# Fitting a helical minibinder to a peroxiredoxin loop surface

A surface that mixes carboxylates, aromatic rings and exposed backbone poses a chemical problem: a binder must cover the nonpolar parts while replacing the water it strips from the polar ones. Here that surface is formed mostly by loops of a thioredoxin-dependent peroxiredoxin from Halobacillus, and the binder has 79 residues. All structures are modeled, so every effect on binding is a prediction rather than a measurement.

Target sequence: MADLQLGNRVPNFTLPGVTGEQFLLESHLEKHRDAWHVVVFFRGSWSLECRLTLRELEEELNDFHTQNLTLTAISADDKDALEQMVVQERLSFPVLSDEFFSITDAFGVFINHHGQHGEPASFILNEHGELIFQQKQTGPFGRPSPKDLIQNVQYIKEQRQKRGNAS

Starting binder: SPEAREAMEEMLRKMRNFVMYMQKKSKKRMREIEAAAARGEPSGGGSIEEDGEEYAFQEVLLPMLEQMLDMLLEMLEAV

Predicted starting complex, target first:
Amino acid sequence: MADLQLGNRVPNFTLPGVTGEQFLLESHLEKHRDAWHVVVFFRGSWSLECRLTLRELEEELNDFHTQNLTLTAISADDKDALEQMVVQERLSFPVLSDEFFSITDAFGVFINHHGQHGEPASFILNEHGELIFQQKQTGPFGRPSPKDLIQNVQYIKEQRQKRGNAS
Amino acid sequence: SPEAREAMEEMLRKMRNFVMYMQKKSKKRMREIEAAAARGEPSGGGSIEEDGEEYAFQEVLLPMLEQMLDMLLEMLEAV
């Protein structure tokens, strides 16, 4: 599996959302110029653990926005399955369909070929789409909590300010 | 060459992912056919022989192709 390199721009991509609208990463970056971006891969809409995780992310969404973070979730489900989940769980952030595993593979997310799904993974991109954090699971457990993600962002932004002020 | 090997590996991974996508769609289609049959509804598919041939391609041929692609990727990584 290919790993993304910290500090490098991640591959640009487009994926359909639950209503069929296309999400384009570069347009998302331009629309939210100063924001950082949390991208979460999950196993699928059929997984209770993933539904609980997405619900937890929704509950913390205001804290994400306070930290100037956007949130996007990706799985290999088809659009109809994702739409049902989004409605049932009342999710308000973008949920994208990667049926061909193209972006899942490009981000180096572990793919369970027998189960035909990706495993959990979390990525944080800065305002330029450069990778600042990644954590990839080889199974369903051990992903960072929403508070862990926020804490990591706060730490990294603070270190950038200290380096910028000292130089 | 390292560049040719990397390009070959990427192509093989994309092919394997596409085969996995096809297997996933085949399983969903079969569940839809079984559900329609349970309700007494027509499947809306082709002939019985054509459905049987499609099933064999999707449930036998595609897993074999996935295994071949796995082997090729493992061989390429070992070299």

Each variant carries edits to the parent, the best binder so far.

## The first helix and the target's loops

We begin with Y21N, K24Y and E66T. Binder Tyr21 packs against target Glu99 and Phe100, Lys24 hydrogen-bonds to the target's Ala76 backbone and Gln116, and Glu66 grazes target His113. The variant is predicted to bind less readily, and the parent stays. No reliable pose emerges; a shorter side chain at 21 and a rigid ring at 24 may fit poorly.

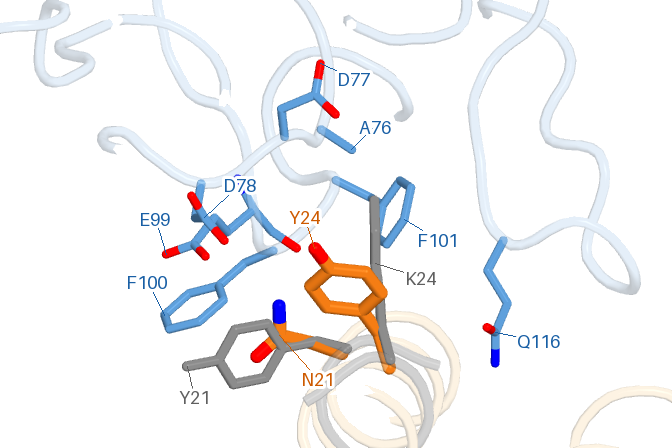
K24Y and Y21N overlaid on the parent's pose near target Ala76, Glu99 and Phe100, with old side chains gray, new ones orange and target residues blue. Throughout, dashed lines are the polar contacts of just the one model drawn; only those that persist from model to model count as bonds in the text.

R16G and Q23S come next. Binder Arg16 packs on and hydrogen-bonds to target His113, while Gln23 brushes target Gln116. The pair likely disfavors complex formation and is dropped. Its placement is uncertain, but glycine has no side chain to offer and tends to destabilize helices.

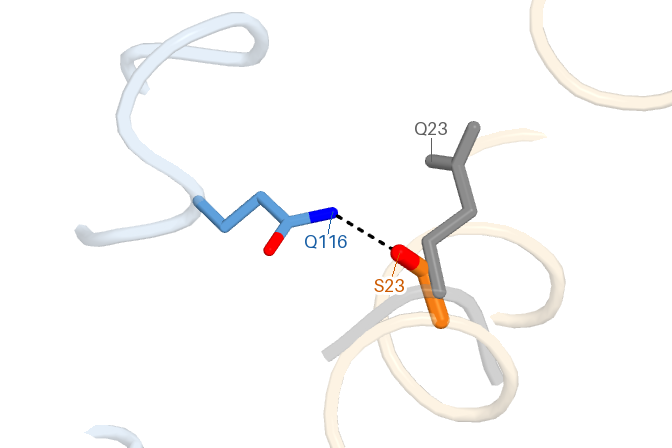
Q23S beside target Gln116.

R16D and K24N replace the binder's cationic partners for target His113 and Ala76. The binding prediction is a loss, with no dependable complex. Both replacements are shorter, and removing positive charge plausibly hurts on this acidic surface.

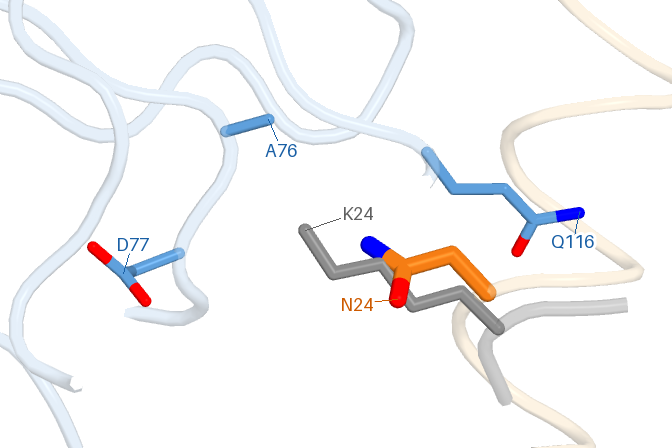
K24N near target Ala76, Asp77 and Gln116.

Y21R and Q23M alter the ring lying on target Glu99 and Phe100 and the amide skimming target Gln116. Together they greatly strengthen predicted binding, and this variant becomes the parent. Arg21 keeps the tyrosine's packing partners, and Met23 now packs on Gln116. Binder Arg16 gains a salt bridge and Asn17 a hydrogen bond to target Asp105, while Lys27 reaches the target's His114 backbone. Methionine's flexible, nonpolar chain may help seat the helix, though neither edit is tested alone.

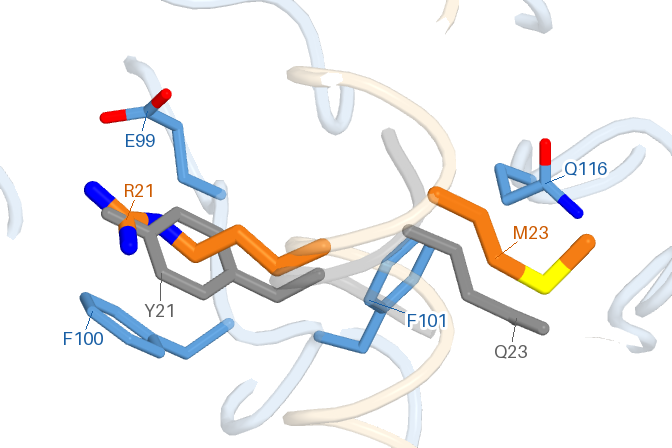
Y21R and Q23M with target Glu99, Phe100 and Gln116.

Now consider M20I and R21Q. Binder Met20 touches target Phe101, Ile111, His113 and Gln116, next to Arg21 on Glu99 and Phe100. The binder is expected to bind far less readily, so neither edit is kept. No pose is trustworthy; branched isoleucine may be unable to follow methionine into this patch.

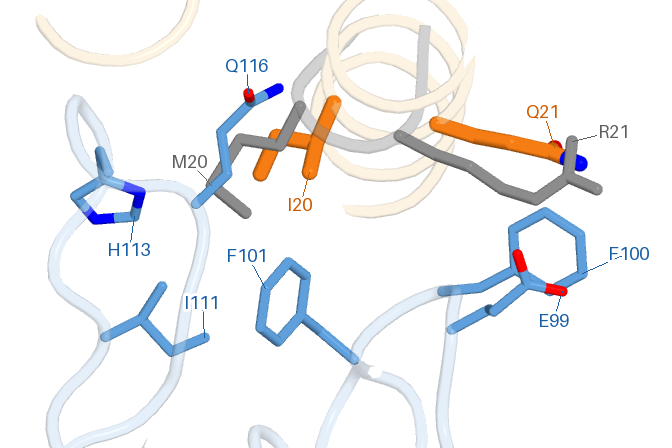
M20I and R21Q near target Phe100, Phe101 and Ile111.

## The second helix and the histidine pair

R16L, L69M and L73W surround target His113. Binder Arg16, Leu69 and Leu73 all pack on it, with Arg16 also bridging to target Asp105 and Leu69 touching His114. These edits likely disfavor the complex strongly. The model cannot settle on a pose; leucine cannot form the salt bridge, and tryptophan may crowd the histidine.

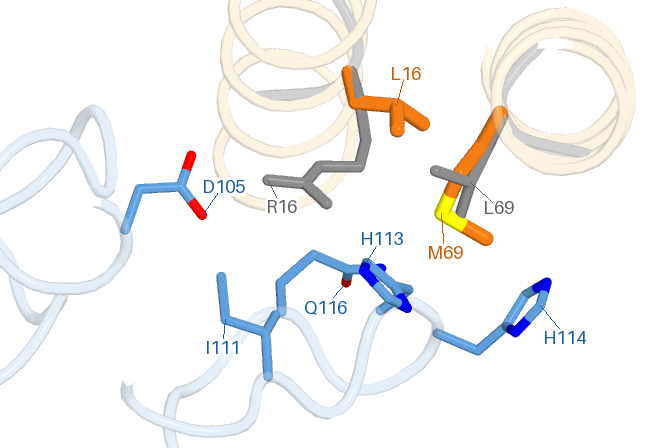
R16L and L69M overlaid on the parent's pose near target Asp105, His113 and His114.

E9L and L69R change a glutamate that grazes target Met1 and the leucine on the target's histidines. The prediction is a large loss. Without a credible pose, we can only suspect that a long, charged chain covers the rings poorly.

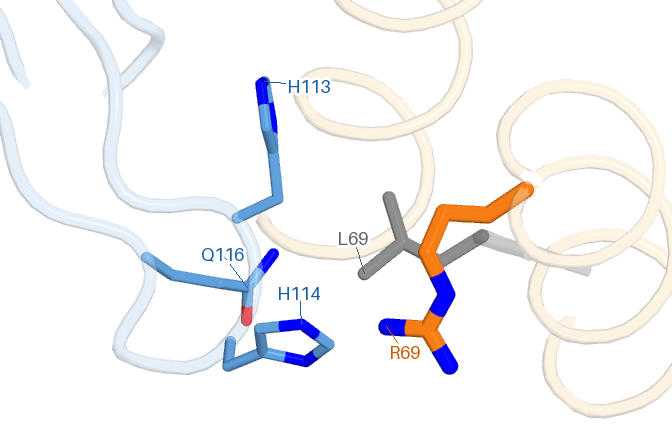
L69R beside target His113 and His114.

## Polar contacts along the interface

Take R13N, K24Y and D70T. In this parent, Arg13 rests on target Met1, Lys24 bonds to the target's Ala76 backbone, and Asp70 hydrogen-bonds to target His114. The edits sharply weaken modeled binding and leave the arrangement unresolved. Two hydrogen bonds are at risk together, so the cause is ambiguous.

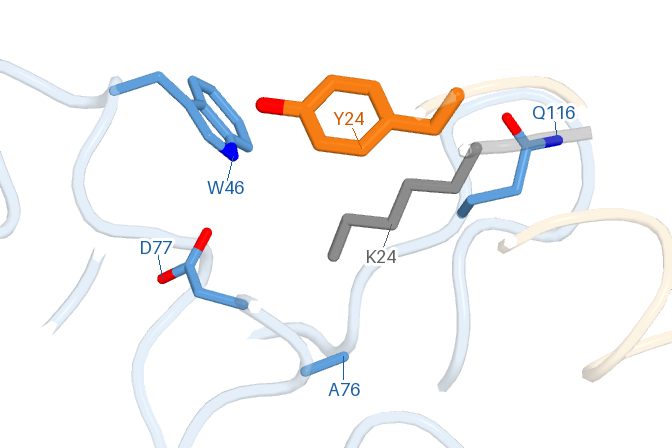
K24Y overlaid on the parent's pose near target Trp46, Ala76 and Gln116.

R16L, K24Y and L69N replace binder contacts with target Asp105, Ala76 and the histidines, respectively. The variant is predicted to bind much less readily and finds no convincing pose. Tyrosine probably cannot reproduce the way lysine's ammonium group meets the backbone, although the other edits could suffice.

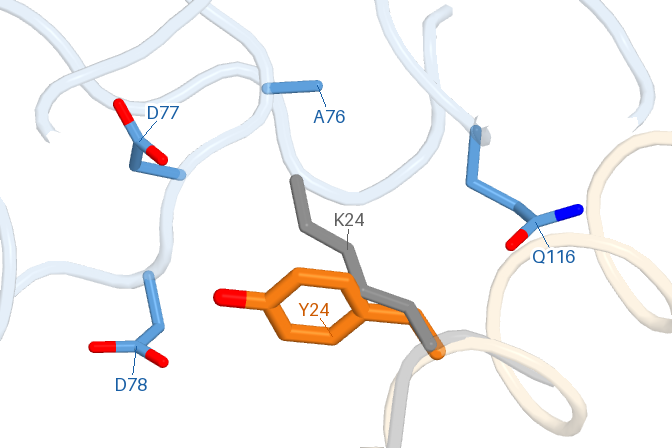
K24Y overlaid on the parent's pose near target Ala76, Asp77 and Asp78.

R16Q, R21N and K27Q put amides in place of three binder cations. Arg16 pairs with target Asp105, Arg21 lies on Glu99 and Phe100, and Lys27 bonds to the His114 backbone and Gln116. Complex formation is likely much less favorable. No firm pose results, suggesting that hydrogen-bonding ability may not make up for lost reach and charge.

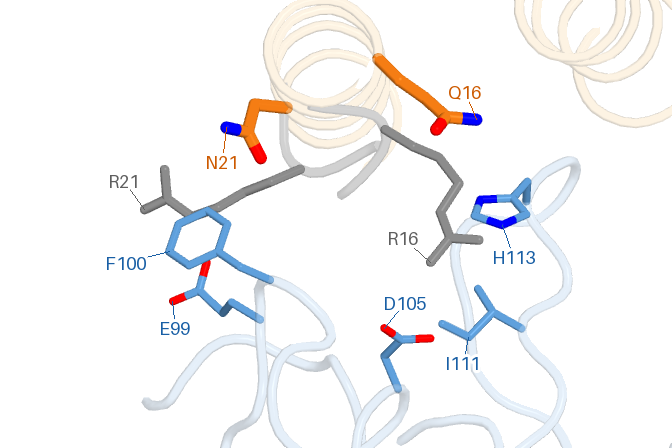
R21N and R16Q near target Glu99, Phe100, Asp105 and His113.

E9W, R13Y and R21H introduce rings where binder Glu9 and Arg13 meet target Met1 and Arg21 meets Glu99 and Phe100. The computed outcome is a large loss, without a secure pose. The parent's contacts do not reveal which edit matters.

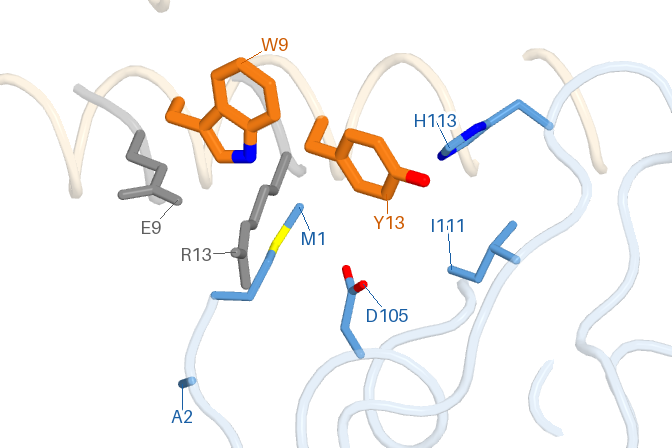
R13Y and E9W overlaid on the parent's pose near target Met1, Ala2 and Asp105.

## Packing across both helices

R21N, L69E and L73Y alter the binder's packing on target Phe100 and on the histidines. They weaken predicted binding greatly, and the docking is uncertain. Asparagine may be too short, while glutamate could pay a desolvation cost where leucine fits.

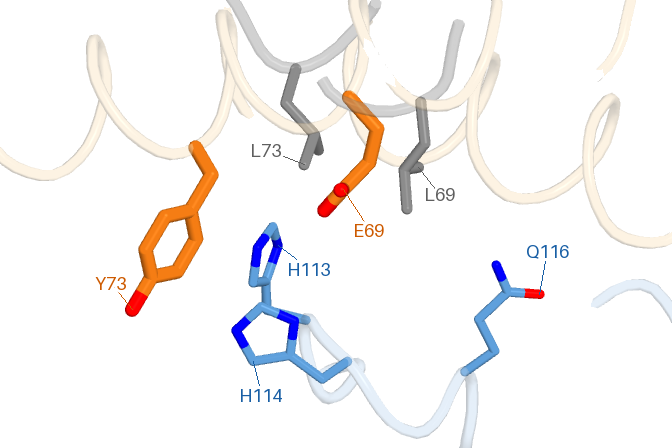
L69E and L73Y beside target His113 and His114.

R13H, K24L and L69K change side chains touching target Met1, Ala76 and the histidines, respectively. This binder is expected to bind far less readily. It has no reliable pose, but leucine's side chain cannot donate the backbone hydrogen bond that Lys24 supplies.

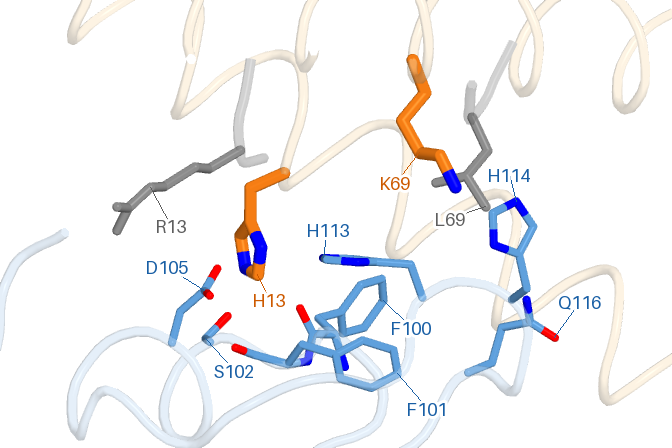
R13H and L69K overlaid on the parent's pose near target Asp105, His113 and His114.

## The contacts around target Asp105

Next are R16S, N17V and K27L. Binder Arg16 and Asn17 both engage target Asp105; Asn17 also bonds to the target's Phe100 backbone and packs on Phe101. Lys27 bonds to target His114 and Gln116. The set likely disfavors binding strongly. No clear complex forms, perhaps because so much of the polar network is removed.

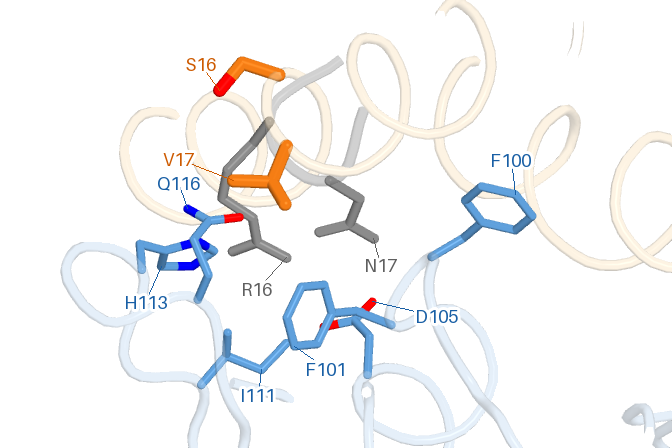
N17V and R16S near target Phe100, Phe101 and Asp105.

E9L, R16M and N17V replace the same two partners of target Asp105, plus the light contact with target Met1. The prediction is a large loss, with the pose undetermined. Methionine approaches arginine's length but lacks its charge, so the carboxylate could be covered without compensation.

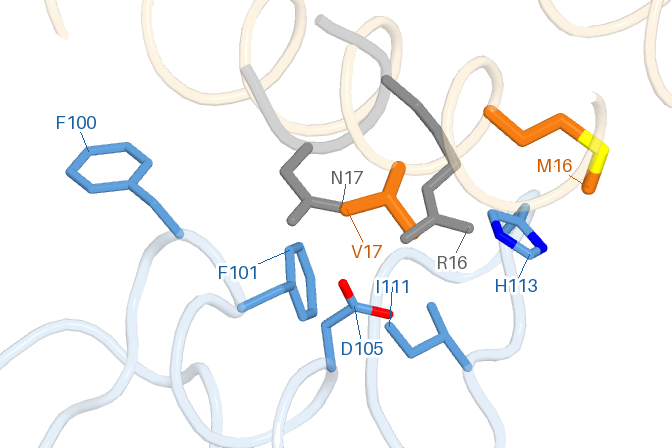
N17V and R16M near target Phe101, Asp105 and His113.

## Outlying positions and the target's rings

R21Y, E53A and E59Q restore the starting tyrosine where Arg21 packs on target Glu99 and Phe100, and neutralize two binder glutamates with no steady target contact. The edits strengthen predicted binding, giving a new parent. Tyr21 packs on the same pair, binder Lys25 regains its starting salt bridge to target Glu99, and Ala53 and Gln59 make no lasting contact. Aromatic packing or reduced repulsion from the acidic site could explain the gain.

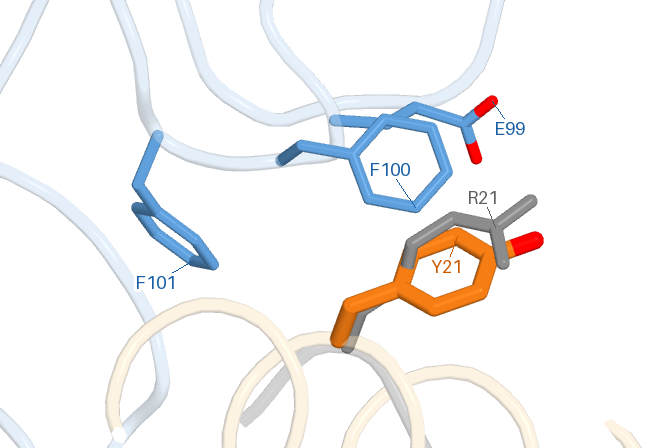
R21Y with target Glu99, Phe100 and Phe101.

E6S and L69K change a glutamate with no steady target contact and the leucine spanning target His113 and His114. The variant is predicted to bind less readily and is set aside. Ser6 stays unengaged and binder Lys24 gains packing on target Phe101, but Lys69 touches only His113, and binder Asp70 loses its bond to His114. Losing hold of His114 is the likely cost.

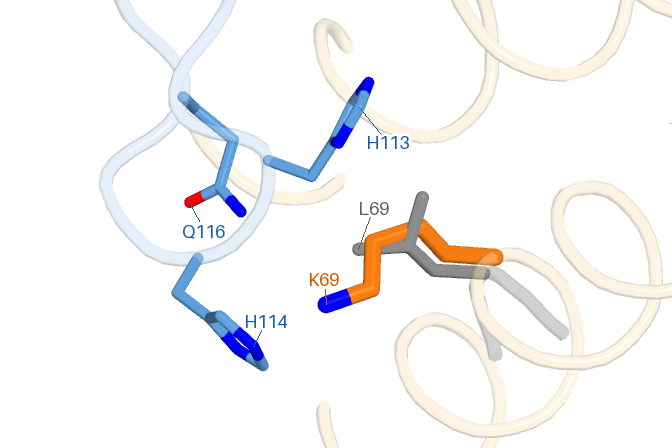
L69K with target His113, His114 and Gln116.

In E10D, L69I and L73R, the old glutamate has no lasting target contact, while both leucines pack on target His113 and Leu69 also reaches His114. The edits likely disfavor the complex strongly, so the parent stands. Ile69 retains only His113, and neither Arg73 nor Asp10 holds a contact. Even isoleucine misses His114, suggesting that shape matters alongside hydrophobicity.

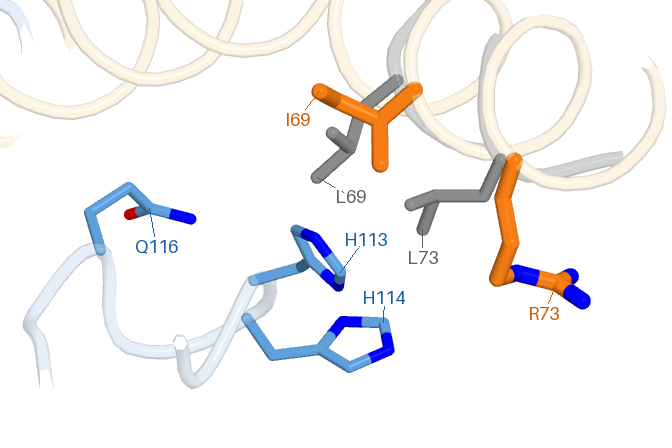
L69I and L73R with target His113 and His114.

## What the site asks of a binder

The best design carries Q23M, E53A and E59Q. Its interface is modeled with confidence, and its predicted binding is far better than the start's.

Final binder: SPEAREAMEEMLRKMRNFVMYMMKKSKKRMREIEAAAARGEPSGGGSIEEDGAEYAFQQVLLPMLEQMLDMLLEMLEAV

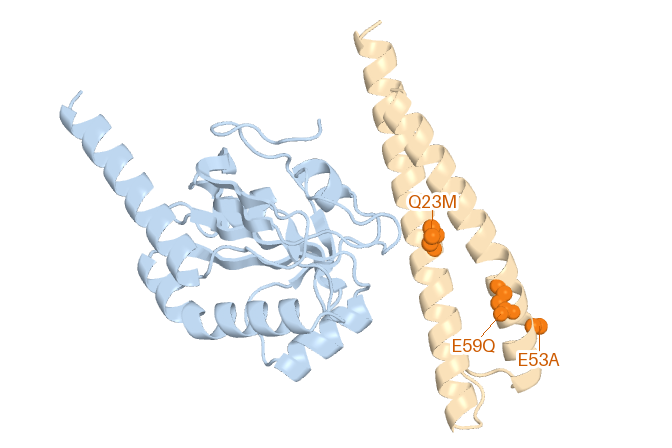
The final complex, with the target pale blue, the binder pale orange and side chains that differ from the start as orange spheres.

The predictions favor a nonpolar center: binder Met20 on target Phe101 and Ile111, Met23 on Gln116, Phe18 on Phe100, and Leu69 and Leu73 on the histidine loop. Binder position 21 accepts a large side chain, tyrosine or arginine.

Around that center they favor long cations, with binder Arg13 and Arg16 at target Asp105, Lys25 at Glu99 and Lys28 at Asp78. Binder Lys24 and Lys27 hydrogen-bond to the target's Ala76 and His114 backbone, while Asn17 and Asp70 bond to target Asp105 and His114.

Because the edits come in groups, these preferences are inferences. They argue against removing the cations at binder positions 16, 24 and 27, shrinking position 21, placing branched side chains at 17 or 20, and putting charge or extra bulk in place of the leucines at 69 and 73.